Fitting a nanobody to the helices of a MarR regulator

How do you grip a surface that offers mostly methyl groups and acids? The site on this MarR-family transcriptional regulator from Actinomycetes is largely helical, with alanines and leucines set among glutamates. Alanines give a binder little to wrap around, while carboxylates are costly to bury without a polar partner. Our binder is a 113-residue nanobody, and every structure and binding outcome here is a computer prediction, with nothing measured.

The target: MLDDRPFHAMRLVLREHGIRWQRALPDLTKPQYAVLAALAEATELEQNLLVEAAASTKATLADLLARLEAQGVVERRTEPRDRRRRFVSLTDKGREIYAAARPRADAVSETFLRELEPDDRRELTRLLSLMVDSRGR

The starting nanobody: QVQLQESGGGLVQPGGSLRLSCAASGTISDNNGMGWYRQAPGKERELVASILSFGVKIYAESVEGRFTISRDNVKNTLYLQMNSLKPEDTAMYYCRDAKSNSWGQGTQVTVSS

Predicted starting complex, target first:
């Protein structure tokens, strides 16, 4: 008998998280925010590395980046020796949008996390990371 | 203010392993994005690996499968396990805290044939 209770619970948590996210950050989707956060932290990233950060597909990421670029939020450059390698970075506008969004994004997360004891928060993160890291095995 | 101290570099033969450590002190939180960068002589500094603030690990293509980034939030220490080292990995390796944009002084890794 398969035990799907953890995955159903995760779906319910993520659904509620999405509702609160939309309320707090109506102009920035979760994948867009994740892309901005990754770029703010790493300065510049090859585009294919953002698929993991956005938890998305290559096609969906490409559309997302095109939209952000059109809005002046990100900029892209192509590797001169290999035009298939594209690098993405934040513009000044993108950095300002991220800085304004981060406290609101953190507040959404805290709504769920403050119900957990600190040791339980750490254990939850450890367990989820273990599941994520096992994908390459 | 965050202060970063790298250690663990050295001279190693091709195919060998090293483990870099970055001890962080000062005001730091569990959700700081932290990463490893490297700079070879005459080249620009490049990302090697990063743990983003939301937990995702990112690796440069040239090191994926060979290097593993991890952190110990109790000790405020970031690690880089470097396996199957190649001469191309020779560089000064730097630790960075993304929130404060602080850099360590670097630790030299030399892979000699």
């Amino acid at each position: 008998m398969l035990d799907d209770r953890p995955f159903h619970a995760m779906r319910l948590v993520l659904r509620e998280h999405g509702i609160r996210w939309q309320r707090a950050l109506p102009d920035l989707t979760k994948p867009q925010y994740a892309v901005l956060a990754a770029l703010a932290e790493a300065t510049e990233l090859e585009q294919n590395l953002l698929v993991e950060a956005a938890a998305s597909t290559k096609a969906t990421l490409a559309d997302l980046l095109a939209r952000l670029e059109a809005q002046g939020v990100v900029e892209r450059r192509t590797e001169p020796r290999d035009r298939r390698r594209r690098f993405v970075s934040l513009t000044d506008k993108g950095r300002e949008i991220y800085a304004a969004a981060r406290p609101r994004a953190d507040a959404v997360s805290e709504t769920f996390l403050r119900e957990l004891e600190p040791d339980d928060r750490r254990e939850l993160t450890r367990l989820l990371s273990l599941m994520v890291d096992s994908r390459g095995r | 203010q965050v202060q970063l101290q790298e250690s663990g570099g050295g001279l190693v033969q091709p195919g060998g392993s090293l483990r870099l450590s970055c001890a962080a002190s000062g005001t730091i939180s569990d959700n700081n994005g932290m990463g490893w960068y490297r700079q070879a002589p005459g080249k620009e500094r490049e990302l090697v690996a990063s743990i983003l603030s939301f937990g995702v690990k990112i690796y440069a293509e040239s090191v994926e499968g060979r290097f593993t980034i991890s952190r110990d939030n109790v000790k405020n220490t970031l690690y880089l396990q470097m396996n199957s080292l190649k001469p191309e990995d020779t560089a000064m390796y730097y630790c960075r805290d993304a929130k404060s944009n602080s850099w360590g002084q670097g630790t030299q890794v030399t892979v000699s044939s």

Numbering runs sequentially along each chain, with no antibody scheme applied. At the start, the nanobody's CDR2 loop lays Leu52, Phe54, Val56 and Ile58 against the target, while its Ser53 hydrogen-bonds to target Glu41 and its Lys57 forms a salt bridge with target Asp133. From CDR3, Arg96 and Ala98 also reach Glu41. Each mutation is made in the nanobody, on the best design so far, which we call the template.

1. Would you expect I58L to loosen the nanobody's modelled hold on the target? No, the predicted hold tightens. Ile58, in CDR2, packs against target Leu45 and Leu49, whereas leucine keeps Leu45 and trades Leu49 for Glu52. Nearby, binder Phe54 loses touch with target Ala53. The two isomers are similarly greasy, so the gain probably comes from shape, with leucine branching one carbon farther from the backbone. I58L becomes the template.

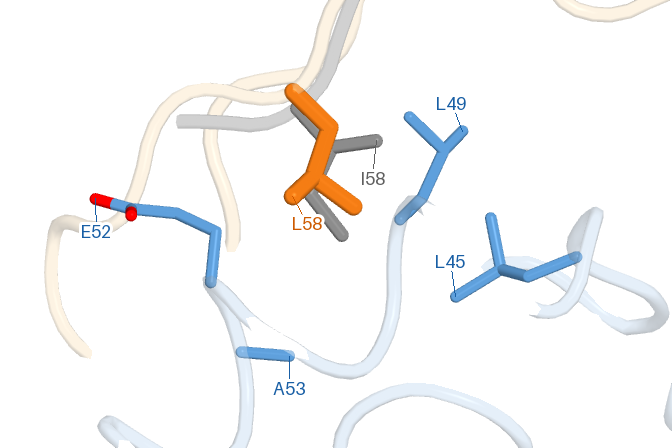
I58L, with the old side chain in gray, the new one in orange, and target Leu45, Leu49, Glu52 and Ala53 in blue. Here and below, any dashes link polar atoms that lie close in one sampled model; a bond that most other predictions lack is treated as absent in the text.

2. Does L52F weaken or strengthen the predicted association? It weakens it greatly. In the template, CDR2's Leu52 rests on target Ala38, and phenylalanine extends that contact to Glu41 and Ala42. Touching more residues need not mean fitting better: a rigid ring may sit awkwardly in a space that suits leucine. The template keeps Leu52.

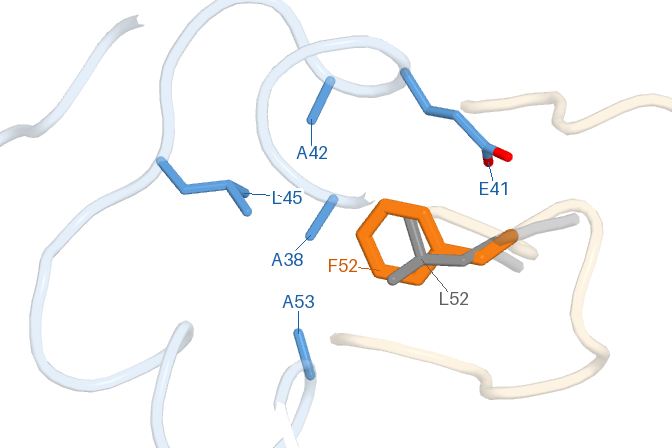
L52F beside target Ala38, Glu41, Ala42, Leu45 and Ala53.

3. Can you tell whether A98F improves or worsens computed binding? It does neither, and looks neutral. Ala98 in CDR3 touches target Glu41, and the ring reaches Ala42 as well. Binder Gly33 and Gly42 gain backbone hydrogen bonds to target Glu41 and Arg81 respectively, and binder Glu46 pairs with target Arg85. A like-charge encounter between binder Glu61 and target Glu46 disappears, but so does binder Arg96's hydrogen bond to the Glu41 backbone. The changes may simply cancel, and the template stays as it is.

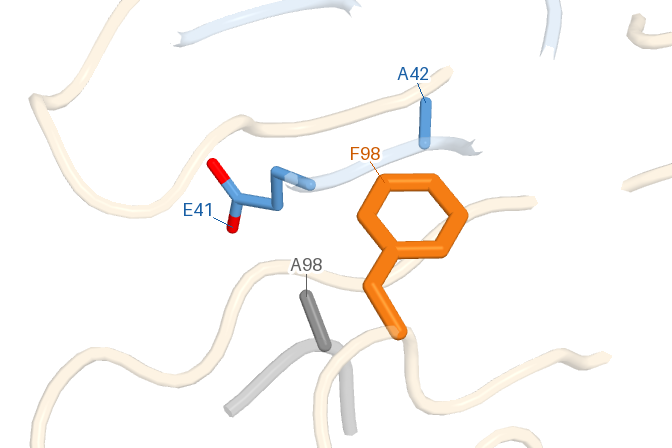
A98F with target Glu41 and Ala42.

4. Is predicted binding impaired by S53A? Yes, severely. Ser53 in CDR2 hydrogen-bonds to target Glu41 through both its backbone and its side chain. Alanine removes only the hydroxyl, yet the mutant has no reliable docked arrangement. That small donor is probably what lets the carboxylate sit comfortably in the interface, and Ser53 stays.

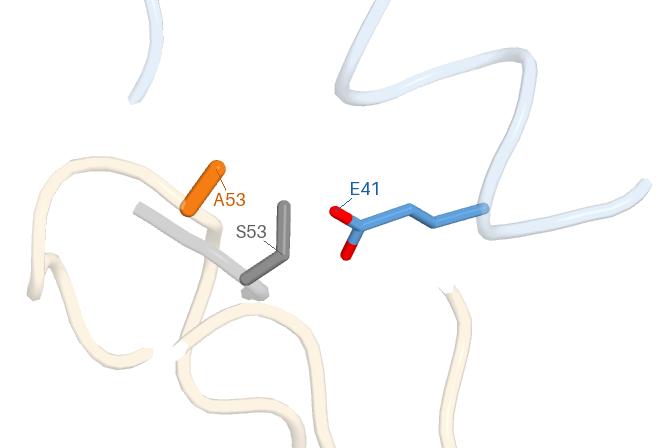
S53A next to target Glu41.

5. Should R96H go into an affinity-maturation round? It is optional, since modelled binding seems unaffected. Arg96 in CDR3 donates a hydrogen bond to the backbone of target Glu41, while the shorter histidine only grazes that residue. The bond apparently counts for little in this template, a reminder that hydrogen bonds differ widely in value. With nothing gained, arginine remains.

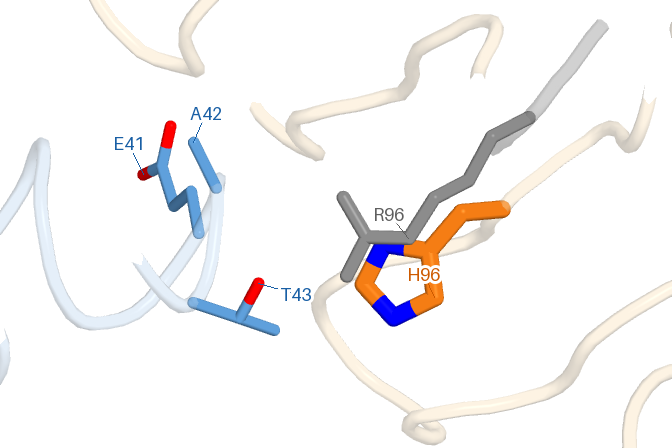
R96H near target Glu41, Ala42 and Thr43.

6. How does S53R stack up against the template on predicted binding? It falls far behind. Swapping serine's hydrogen bonds to target Glu41 for a salt bridge sounds attractive, but the model cannot place this mutant with any confidence. Taken with S53A, this suggests that the position needs a donor of short reach, which a long, charged arginine cannot supply. The mutation is dropped.

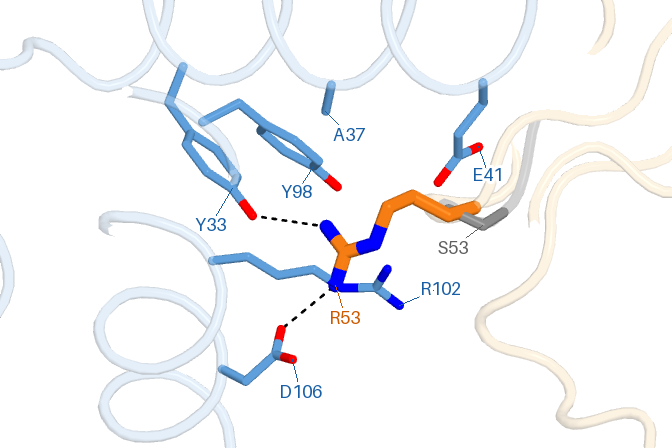
S53R among target Tyr33, Ala37, Glu41, Tyr98, Arg102 and Asp106.

7. Would you expect V56P to loosen the computed grip? No, it is predicted to tighten. Val56 in CDR2 leans on target Glu52, whereas proline settles on the neighboring Ala53, a natural partner for its nonpolar ring. Binder Leu52 also picks up target Glu41, and binder Phe54 picks up Ala38. Proline restricts the backbone, so it may hold the loop in a shape that seats these neighbors better. The template is now I58L/V56P.

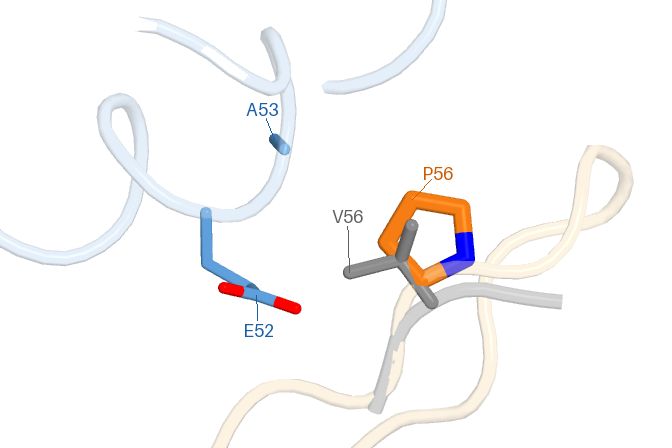
V56P against target Glu52 and Ala53.

8. Does G33P weaken or strengthen the modelled association? It weakens it drastically. Gly33 in CDR1 only brushes target Glu41, but with proline there, no convincing complex emerges. So light a contact hardly explains the loss. Glycine may be needed for its tiny size or its backbone freedom, and proline offers neither. Gly33 is retained.

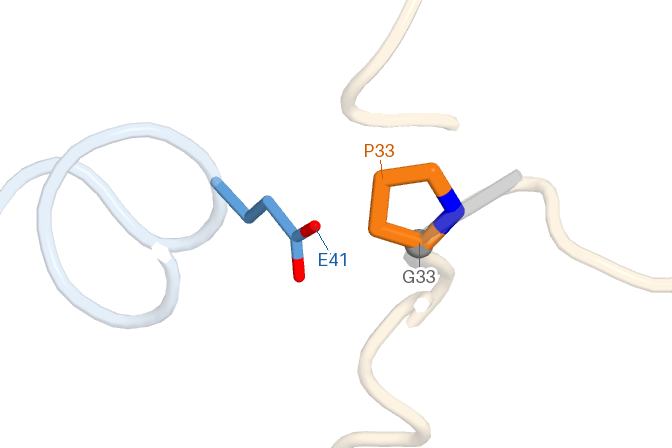
G33P beside target Glu41.

9. Can you tell whether L58H improves or worsens predicted binding? It worsens it. In the current template, Leu58 lies across target Leu45, Glu52 and Ala53. Histidine meets Asn48 and Leu49 instead, and the nanobody shifts. Binder Gly33 gains hydrogen bonds to target Glu41, and binder Glu44 touches target Arg81. However, binder Phe54 leaves target Ala34, and both Arg96 and Ala98 let go of Glu41. A flat, polar ring seems a poor match for this largely aliphatic patch, so leucine stays.

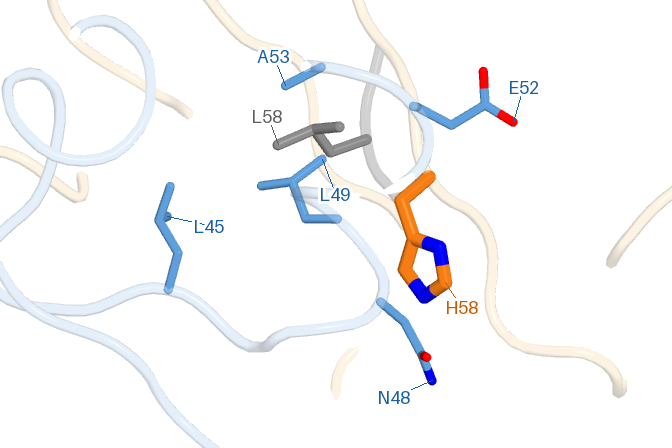
L58H with target Leu45, Asn48, Leu49, Glu52 and Ala53.

10. Is computed binding impaired by L52I? Yes, badly. Leu52 now packs against target Ala38 and Glu41, and its isomer leaves the complex without a trustworthy pose. Isoleucine branches right beside the backbone, which could crowd the loop or pull the side chain's tip off the helix. Since phenylalanine also fares poorly, this position appears to need leucine's particular shape, and the template keeps it.

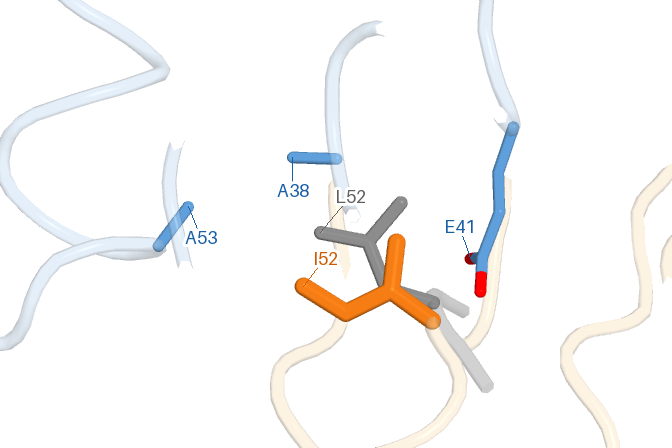
L52I near target Ala38, Glu41 and Ala53.

11. Should L58N go forward for affinity maturation? No, it is predicted to undermine binding heavily. Asparagine has roughly leucine's outline, but it brings a polar amide to the spot where Leu58 covers target Leu45, Glu52 and Ala53. The model finds no dependable way to dock it. Shape alone is apparently not enough here, and the side chain must be nonpolar too.

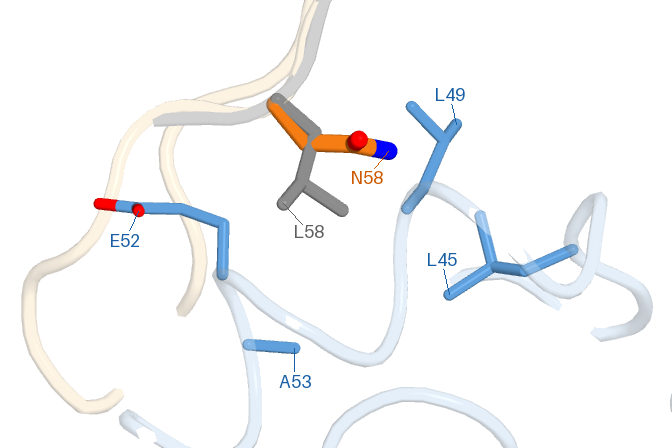
L58N, laid onto the template's pose, with target Leu45, Leu49, Glu52 and Ala53.

12. How does L58V compare with the template on modelled binding? It comes in behind. Valine is nonpolar but a carbon shorter, and in place of leucine's packing it just skims target Ala42, Leu45 and Leu49. The nanobody moves: its Leu52 leaves target Ala38 and Glu41 for Leu45, its Phe54 gives up Ala34 and gains Glu52, and its Leu47 meets Ala42. Position 58 seems to need reach as well as grease, so Leu58 remains.

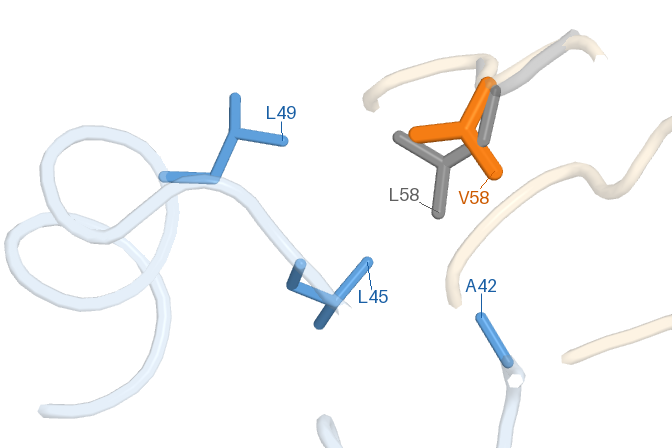
L58V, with the template laid onto the new pose, beside target Ala42, Leu45 and Leu49.

13. Would you expect A98K to loosen the predicted hold? Yes, it loosens a great deal. Ala98 packs on target Glu41, so a positive charge might look welcome, but the lysine mutant yields no credible complex. Phenylalanine is tolerated here, which argues against size as the sole problem. Perhaps the amine would be partly buried without reaching the carboxylate. The template is unchanged.

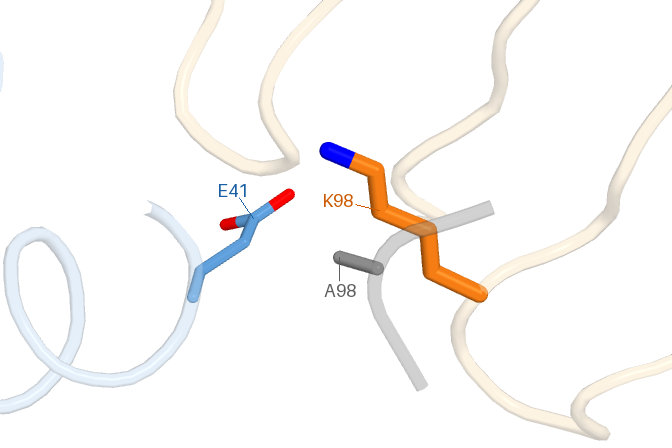
A98K next to target Glu41.

14. Does G33K weaken or strengthen the computed association? It weakens it sharply. Lysine replaces glycine's faint contact with target Glu41 with a long, flexible cation, and the docking becomes too uncertain to interpret. Two very different replacements now give the same result, which supports the idea that this spot needs glycine's compactness or flexibility. Gly33 stays.

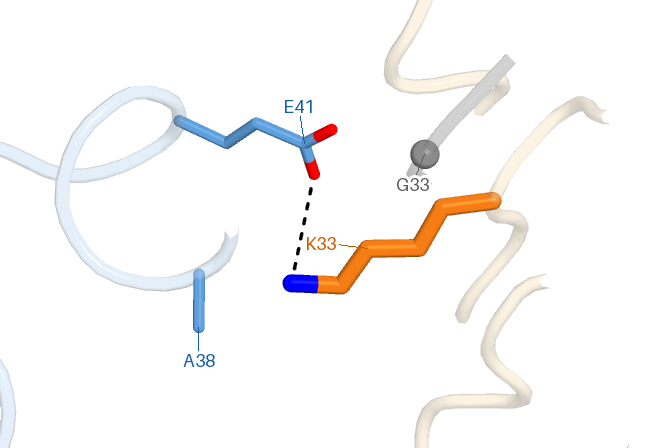
G33K with target Ala38 and Glu41.

15. Can you tell whether F54I improves or worsens predicted binding? It makes it much worse. Phe54 in CDR2 spreads over target Ala34, Ala37 and Ala38, whose small side chains leave a shallow surface along the helix. With isoleucine, the model no longer settles on a reliable pose. A broad ring can probably cover that surface in a way a compact, branched chain cannot, and phenylalanine is kept.

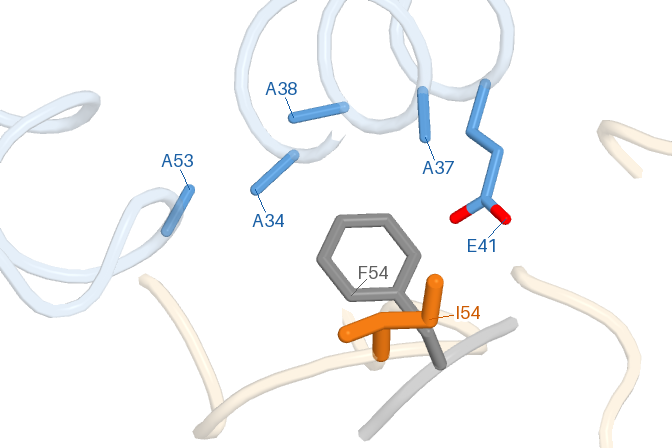
F54I over target Ala34, Ala37, Ala38, Glu41 and Ala53.

16. Is modelled binding impaired by A98F on the I58L/V56P template? Not at all, it is enhanced. As before, the ring extends alanine's contact with target Glu41 to include Ala42. This time binder Arg96 gains hydrogen bonds to target Thr43 and the backbone of Ala42, and binder Leu58 adds target Leu49. The only sequence difference from mutant 3 is Pro56, so the reshaped CDR2 may position the nanobody to profit from the ring. A98F joins the template.

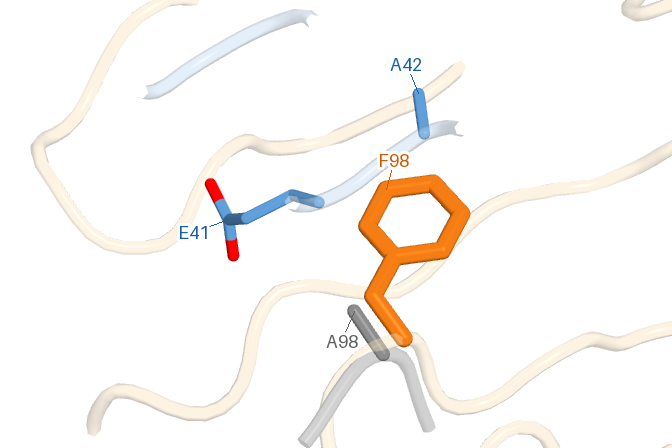
A98F on the I58L/V56P template, with target Glu41 and Ala42.

The best design overall is V56P/I58L/A98F. Its predicted binding is far better than the starting nanobody's, although confidence in the modelled interface is only moderate.

Its sequence: QVQLQESGGGLVQPGGSLRLSCAASGTISDNNGMGWYRQAPGKERELVASILSFGPKLYAESVEGRFTISRDNVKNTLYLQMNSLKPEDTAMYYCRDFKSNSWGQGTQVTVSS

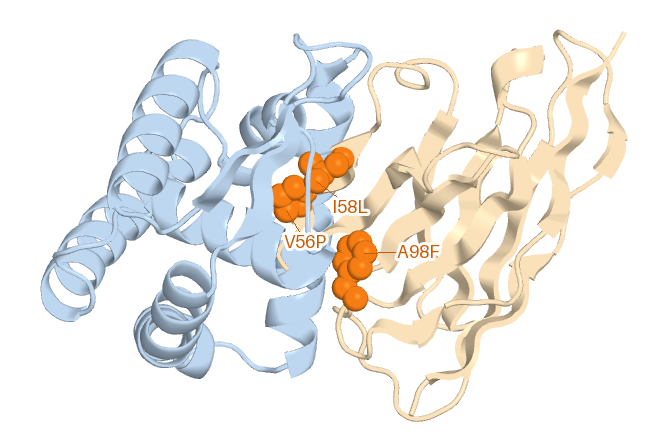
The final complex, with the target in pale blue, the nanobody in pale orange, and the side chains changed by V56P/I58L/A98F as orange spheres.

So what does this target want? The predictions favor a CDR2 that pairs closely fitted nonpolar side chains with a short hydrogen-bond donor, Ser53, for target Glu41. Around that serine, they favor leucine at binder position 52 on target Ala38, an aromatic ring at 54 over Ala37 and Ala38, and proline at 56 on Ala53. Position 58 does best with leucine, spanning target Leu45, Leu49, Glu52 and Ala53. Once Pro56 is present, phenylalanine at 98 helps, covering target Glu41 and Ala42. Binder Arg96 tolerated histidine in an earlier template, while Lys57's salt bridge to target Asp133 persists but is untested.

The predictions argue against replacing Gly33 or Ser53, against isoleucine at 52 or 54, against phenylalanine at 52, and against polar or shorter side chains at 58. They also discourage adding positive charge just because Glu41 is near: lysine at 33 or 98 and arginine at 53 all bring large losses in predicted binding.